User: How can a small helical binder cover exposed aromatic and aliphatic side chains while satisfying the polar groups among them? The target is a pyridoxamine 5'-phosphate oxidase family protein from an unclassified Rothia.

Target: MTEHDSLHPLTEDECWQLLGNHRVGRVAVVNGTVIDIYPVSYAVAHRKIYFRTTDGEKFSSVMVTRNVSFEVDETAETSKRWVTLAGYAHWLSEGSETLRADALHLDLLAPTSESHWVEIEPTDMNGTHMFMAPYRRLEGAPDASAH

Starting binder: SEAEEVAREAVELMSGGPPSERFDEGNDRFVAFAREASDADVDVLRAAVRRYARSNPRLARYMTAIIRAVVRQRRAQ

A model of the two together, with the target as the first chain:
């Protein structure tokens, strides 16, 4: 056992399980010299990320950049897990990809004529699991009563 | 002009709509040119999009929005 074995990589399957267990993530888009970050409601299907946006300027920025980053995290009492990925954005207008997203019914708002569906095809993905032990339970630390 | 030809070719590639490899190629080539275009060439792109995509108003609005986004990103540098 190493002294710093509190961080463990997630397997690819674990990354997709975490992504499938949440409904809100963060998309990062380059906008000149700044990076815009905004939350999106999303769904997972076939190892791709789908989100819908009604914001025309954010949609345009995604389609100019094409390469975006996406992040989801979760925090529990004794652990934190997160997934970050880079991906390539595709616009899903009226067609088979939009129908698949609708057929999933993953608590997403129904499509409207003013919304755009975006598919993120991951090109690189990393996940991490961090254990957060209580103070008296830290690796190698004596019982808190012995201090 | 090069700008007019780029716009014409992009409209042709993108006219079948997304998603497709043709649409993505047209979009990405249009963006690549617009990033390096002079202000005069940006004006040519806007006019060319309105001309070549006049029968496809959804595409025309999209490509106009793309030009706006590229210009905004260039100024934010």
């Amino acid at each position: 056992m190493t002294e710093h074995d509190s961080l463990h990589p997630l397997t690819e399957d674990e990354c997709w399980q975490l992504l499938g267990n949440h409904r809100v993530g963060r998309v990062a888009v380059v906008n000149g010299t700044v990076i815009d970050i905004y939350p999106v409601s999303y769904a997972v299907a076939h190892r791709k990320i789908y989100f819908r946006t009604t914001d025309g300027e954010k949609f345009s920025s995604v389609m100019v950049t094409r390469n975006v980053s996406f992040e989801v995290d979760e925090t529990a009492e004794t652990s934190k897990r997160w997934v970050t990925l880079a991906g390539y954005a595709h616009w899903l207008s009226e067609g088979s990809e939009t129908l698949r997203a609708d057929a999933l019914h993953l608590d997403l708002l129904a499509p409207t004529s003013e919304s755009h569906w975006v598919e993120i095809e991951p090109t690189d993905m990393n996940g991490t699991h961090m254990f957060m032990a209580p103070y008296r339970r830290l690796e190698g630390a004596p019982d808190a009563s012995a201090h | 002009s090069e700008a007019e030809e780029v716009a014409r070719e992009a409209v042709e590639l993108m006219s079948g709509g997304p998603p497709s490899e043709r649409f993505d190629e047209g979009n990405d080539r249009f963006v690549a040119f617009a990033r390096e275009a002079s202000d005069a060439d940006v004006d040519v792109l806007r006019a060319a999009v309105r001309r070549y995509a006049r029968s496809n108003p959804r595409l025309a609005r999209y490509m106009t929005a793309i030009i706006r986004a590229v210009v905004r990103q260039r100024r934010a540098q």

Model: Burying nonpolar surface generally helps, provided nearby polar groups keep their partners. All structures and binding outcomes here are computed, not measured.

User: What do the binder mutations Arg35Leu, Tyr62Phe and Gln73Val do?

Model: Arg35 and Gln73 hydrogen-bond to the target backbone at Val64 and Val30, respectively, while Tyr62 lies against target Phe59, Met63 and Trp91. The step scores far below the start, which remains the running best. No reliable pose emerges, perhaps because each mutation removes a polar group.

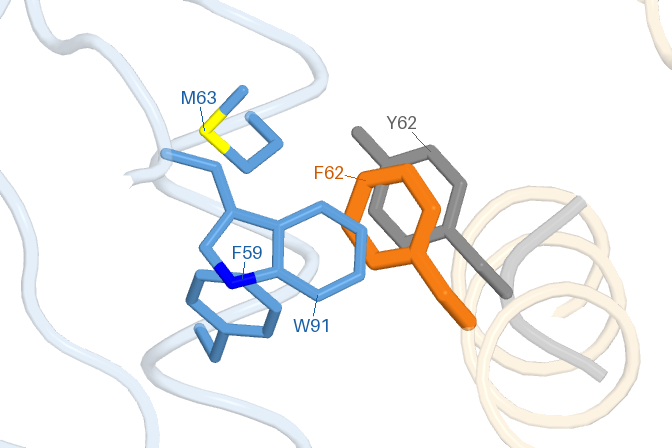
Tyr62Phe beside target Phe59, Met63 and Trp91, with the old side chain gray, the new orange and target residues blue. In every panel, a dashed line is a polar contact in that particular model; the text goes by what most predictions agree on, which may be fewer bonds.

User: And Pro18Ser, Asn27Gln and Ala60Glu?

Model: Pro18 touches target Trp91 and Ser93, Asn27 bonds to target Met63's backbone, and Ala60 has no steady partner. This step is predicted to strengthen binding and becomes the running best. Gln27 keeps the bond, and Ser18 adds backbone hydrogen bonds at Trp91 and Ser93. Unlike proline, serine can donate such bonds, which may outweigh binder Val31 and Arg35 losing their hold on target Val64.

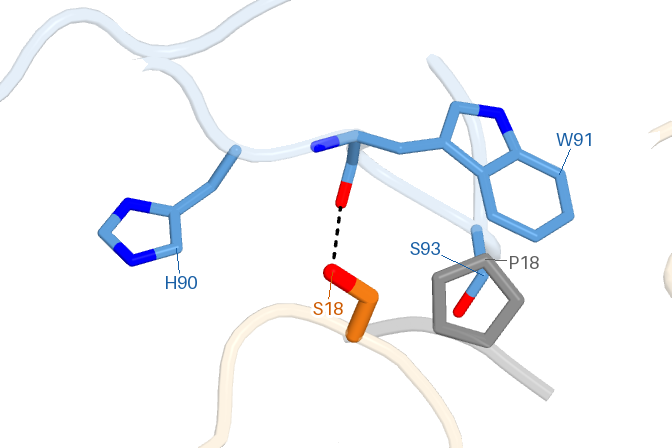
Pro18Ser with target His90, Trp91 and Ser93.

User: What about Gln27Ala, Ala76Val and Gln77Asn?

Model: Gln27 bonds to target Met63's backbone; the others graze target Thr33. The result ranks lower and is dropped. Alanine cannot make that bond, a plausible cost since the other positions remain peripheral.

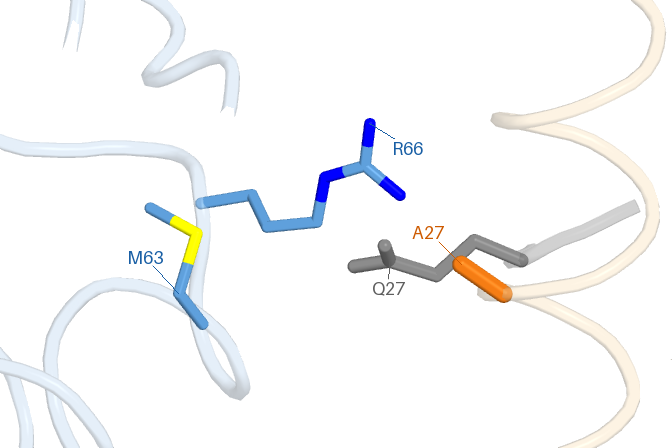
Gln27Ala with target Met63 and Arg66.

User: Leu13Glu, Ser18Pro and Asp28Lys?

Model: Leu13 has no regular partner, Ser18 bonds to target Trp91 and Ser93, and Asp28 forms a salt bridge with target Arg66. The predicted loss is large, with no dependable pose. Proline removes hydrogen-bond donors, and lysine may repel Arg66.

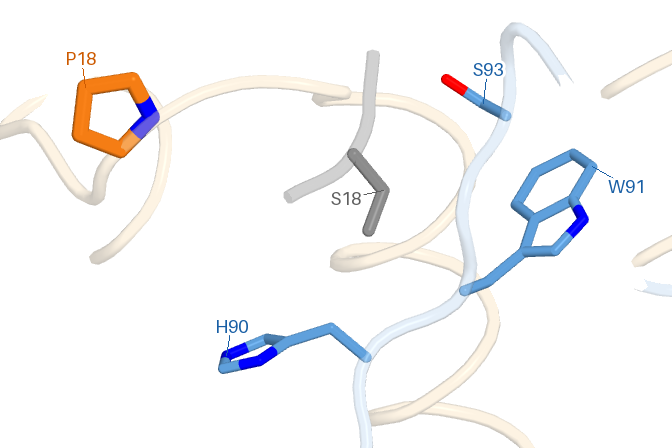
Ser18Pro, overlaid on the earlier pose, with target His90, Trp91 and Ser93.

User: How do Pro19Phe, Asp24Phe and Arg72Glu fare?

Model: Pro19 rests against target His90 and Leu92, Asp24 bonds to His90, and Arg72 contacts target Glu57 and Ser60. The variant ranks far lower, and its placement is uncertain. The rings may crowd the target, while Glu72 could repel Glu57.

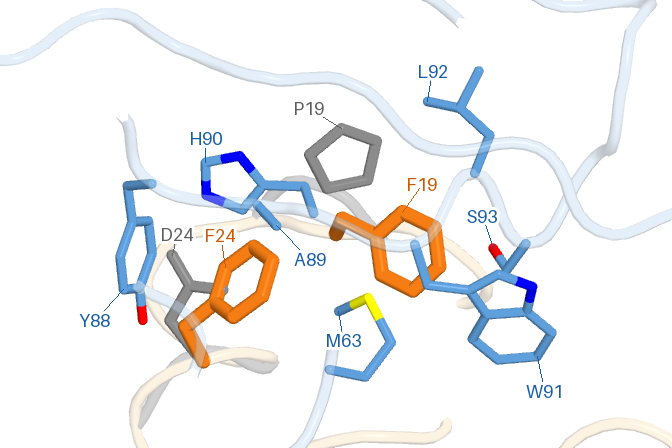
Pro19Phe and Asp24Phe, overlaid on the earlier pose, near target Tyr88, His90 and Leu92.

User: Glu9Asp, Pro19Ala and Phe30Tyr?

Model: Only Pro19 steadily touches the target, at His90 and Leu92. This is a better predicted binder and becomes the running best. None of the new residues makes lasting contact, but Ser18 reworks its hydrogen bonds to target Ser93, and Asp24 switches from target His90 to Tyr88. A more flexible loop might allow this, though no mutation can be credited alone.

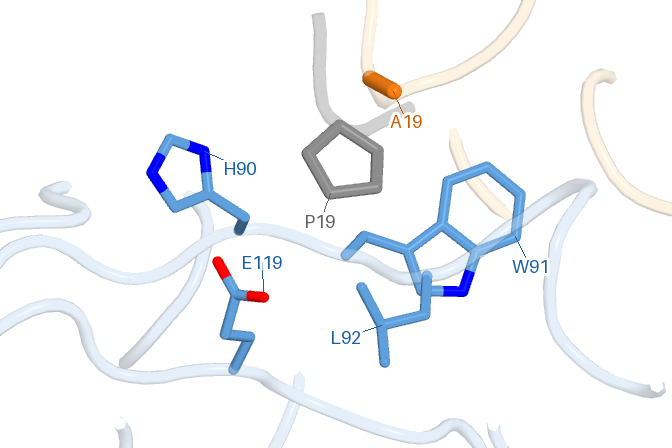
Pro19Ala with target His90, Trp91 and Leu92.

User: What happens with Asp24Pro, Ala65Ser and Gln73His?

Model: Asp24 pairs with target Arg66 and Tyr88, Ala65 brushes target Ser60, and Gln73 now bonds to target Asn31. The step is predicted to weaken binding greatly and yields no trustworthy pose. Proline removes the charge and may distort the binder's second helix.

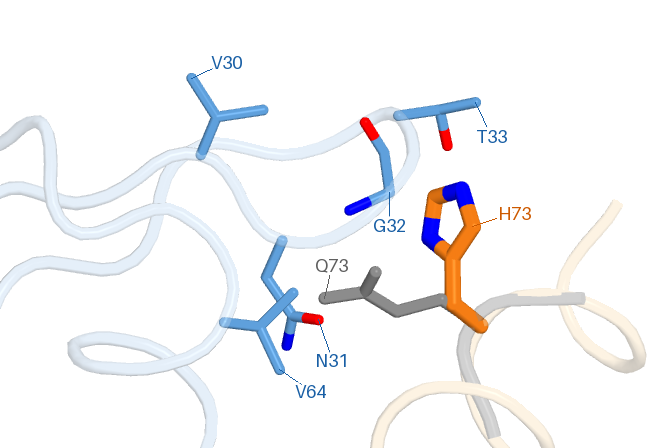
Gln73His, overlaid on the earlier pose, near target Asn31 and Gly32.

User: Ser18Pro, Ile66Leu and Gln73Arg?

Model: Ser18 bonds to target Trp91 and Ser93, Ile66 covers target Met63 and Val64, and Gln73 bonds to target Asn31. The design scores far below the running best. Leu66 keeps its partners and Arg73 gains a salt bridge to target Asp36, but the hydrogen bonds from positions 18 and 73 disappear, which probably matters more.

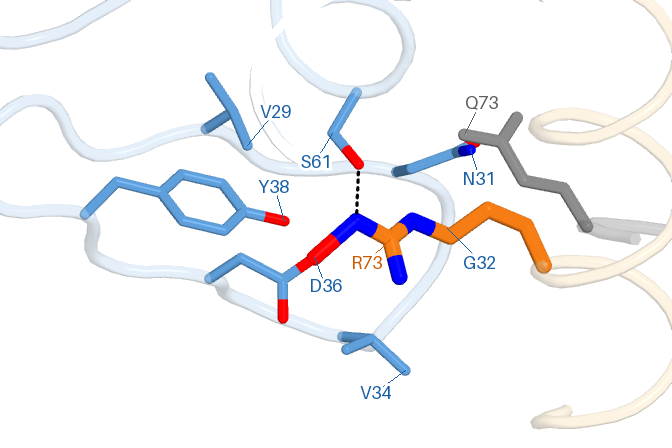
Gln73Arg with target Asn31, Val34 and Asp36.

User: And Arg58Leu, Arg61Leu and Arg72Tyr?

Model: Arg58 leans on target Trp91, Arg61 has no steady partner, and Arg72 engages target Glu57 and Ser60. A large predicted loss follows, without a settled pose. Removing positive charge may be costly beside this acidic surface.

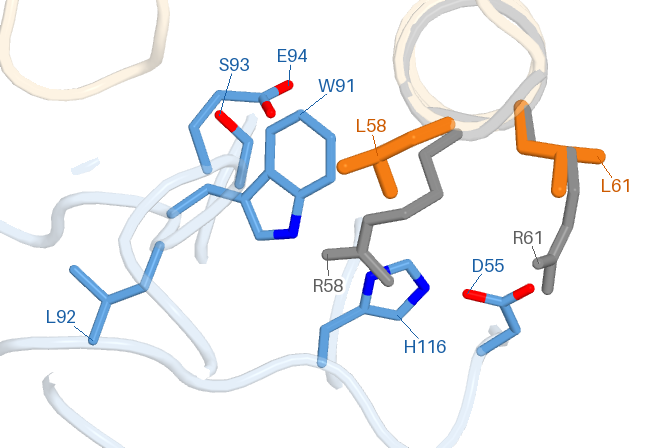
Arg58Leu and Arg61Leu, overlaid on the earlier pose, near target Asp55, Trp91 and Glu94.

User: Leu59Arg, Arg61Lys and Ile66Val?

Model: Leu59 skims target Trp91, Arg61 lacks a stable contact, and Ile66 sits against target Met63 and Val64. This is a poorer predicted binder. Arg59 and Lys61 make only marginal contact, and the shorter Val66 scarcely reaches its partners, suggesting that this patch needs more bulk.

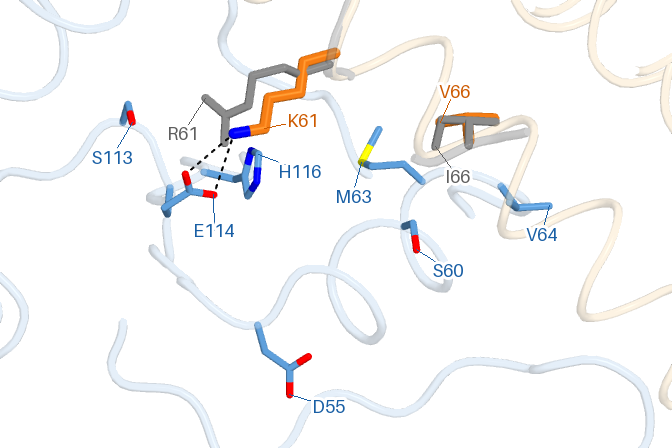
Ile66Val and Arg61Lys with target Met63, Val64 and Ser113.

User: What of Phe23Val, Asp28Glu and Gln73Tyr?

Model: Phe23 meets target Trp91, Asp28 pairs with target Arg66, and Gln73 bonds to target Asn31. The combination ranks much lower. Val23 still reaches Trp91, but the other two links vanish, and Ser18 loses Trp91. Retaining a charge is apparently not enough to retain its salt bridge.

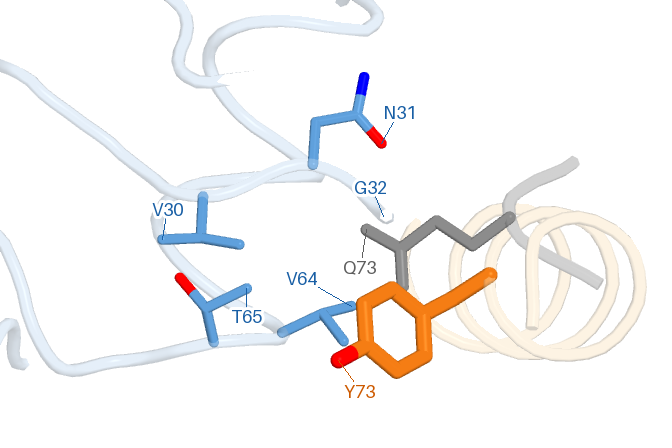
Gln73Tyr with target Asn31 and Gly32.

User: Arg35Glu, Tyr62Asn and Ala65Gln?

Model: Arg35 and Ala65 lightly touch target Val64 and Ser60, respectively, while Tyr62 spans target Phe59, Met63 and Trp91. Predicted binding weakens sharply, and no clear pose forms. Asparagine is probably too small and polar for that hydrophobic cluster.

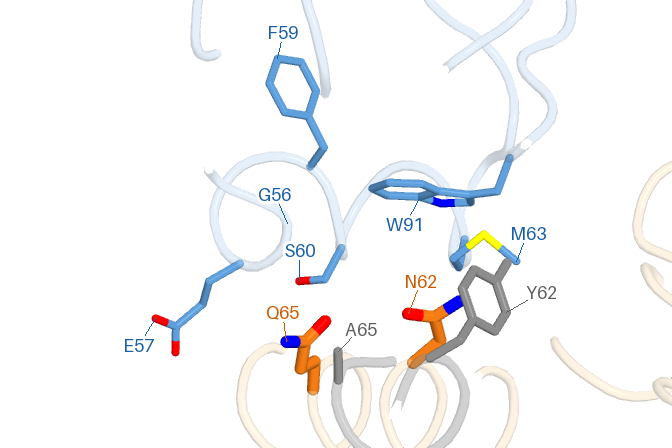
Tyr62Asn and Ala65Gln with target Phe59, Ser60, Met63 and Trp91.

User: Arg58Phe, Tyr62Arg and Gln73Leu?

Model: Arg58 and Tyr62 both contact target Trp91, and Gln73 bonds to target Asn31. This scores far below the running best, with the pose unresolved. Arginine may suit Tyr62's nonpolar surroundings poorly, and leucine's side chain cannot hydrogen-bond.

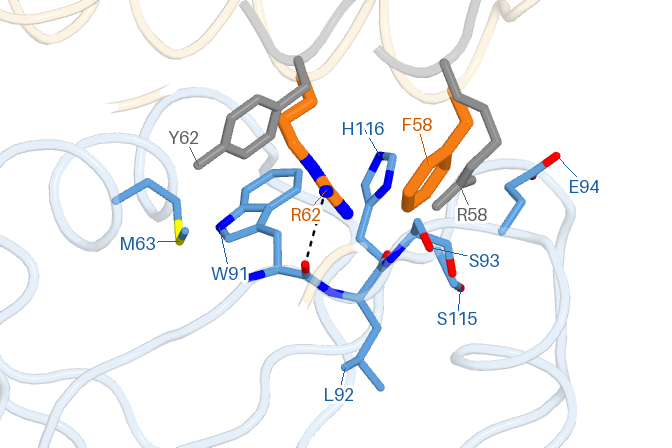
Arg58Phe and Tyr62Arg with target Met63, Trp91 and Glu94.

User: How about Phe23Glu, Arg61Phe and Ala69Gln?

Model: Phe23 lies against target Trp91, Arg61 has no fixed partner, and Ala69 against target Ser60. The predicted loss is large. The binder shifts: Glu23 bonds to target Ser93, Phe61 meets target Phe59 and His116, and Gln69 bonds to target Asn31, Ser60 and Ser61. These gains seemingly cannot replace the Trp91 contacts lost at positions 18 and 23.

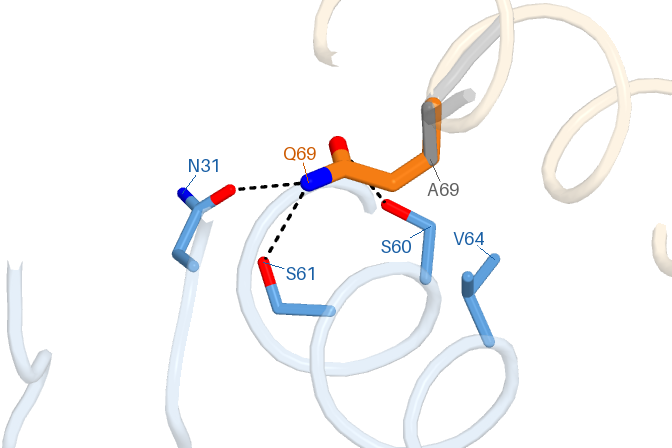
Ala69Gln with target Asn31, Ser60, Ser61 and Val64.

User: Gln27Asn, Ala40Glu and Ala65Pro?

Model: Gln27 contacts target Met63 and Arg66, Ala40 has no steady partner, and Ala65 grazes target Ser60. The design ranks far lower. Asn27 misses Met63, and Arg72 loses its salt bridge to target Glu57. Asparagine did reach Met63 in the starting design, so proline disturbing the fourth helix is a plausible cause.

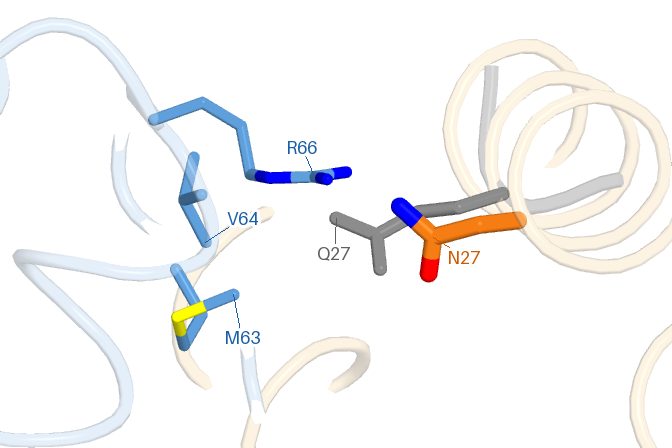
Gln27Asn with target Met63, Val64 and Arg66.

User: Ser18Pro, Gln27Ala and Gln73Arg?

Model: The old residues hydrogen-bond to target Trp91 and Ser93, Met63, and Asn31, respectively. This is a much poorer predicted binder, with no credible pose. Stripping hydrogen bonds across the interface probably explains it.

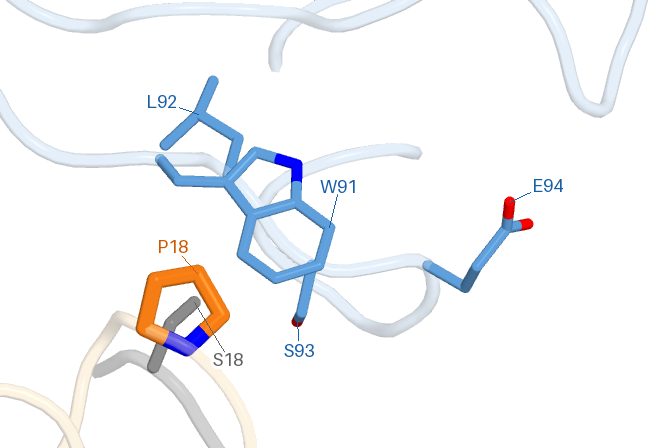
Ser18Pro with target Trp91, Leu92 and Ser93.

User: Which design comes out best, and what does this target want?

Model: The best carries Pro18Ser, Asn27Gln and Ala60Glu, plus Glu9Asp, Pro19Ala and Phe30Tyr. It ranks far above the start, with a confidently predicted interface.

Final binder: SEAEEVARDAVELMSGGSASERFDEGQDRYVAFAREASDADVDVLRAAVRRYARSNPRLERYMTAIIRAVVRQRRAQ

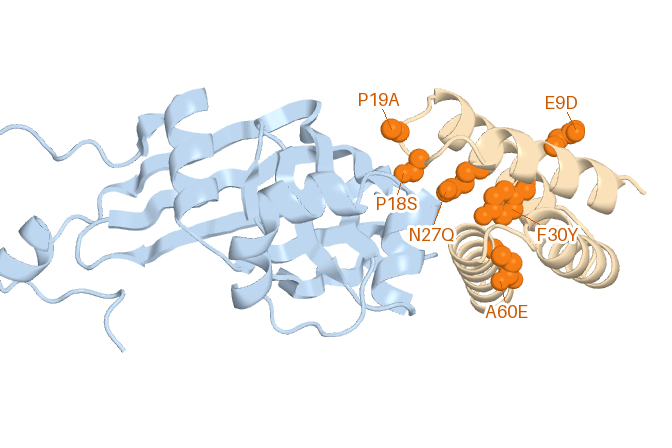
The final complex, target pale blue and binder pale orange, with side chains that differ from the start as orange spheres.

Because mutations come in groups, individual preferences are inferences. The predictions favor aromatic Phe23 and Tyr62, with Arg58, around target Trp91; bulky aliphatic Ile66, with Val70, over the target's Met63 and Val64 patch; and small Ala69 against target Ser60.

Around this core, they favor a hydrogen-bonding serine at binder position 18 for target Trp91 and Ser93, and glutamines at 27 and 73 for target Met63's backbone and Asn31. Asp24 and Asp28 complement target Arg66, while Arg72 complements target Glu57.

They disfavor proline at 18 or within the contacting helices, reversed charges at the salt bridges, and swapping Tyr62 or Gln73 for any of the alternatives tried.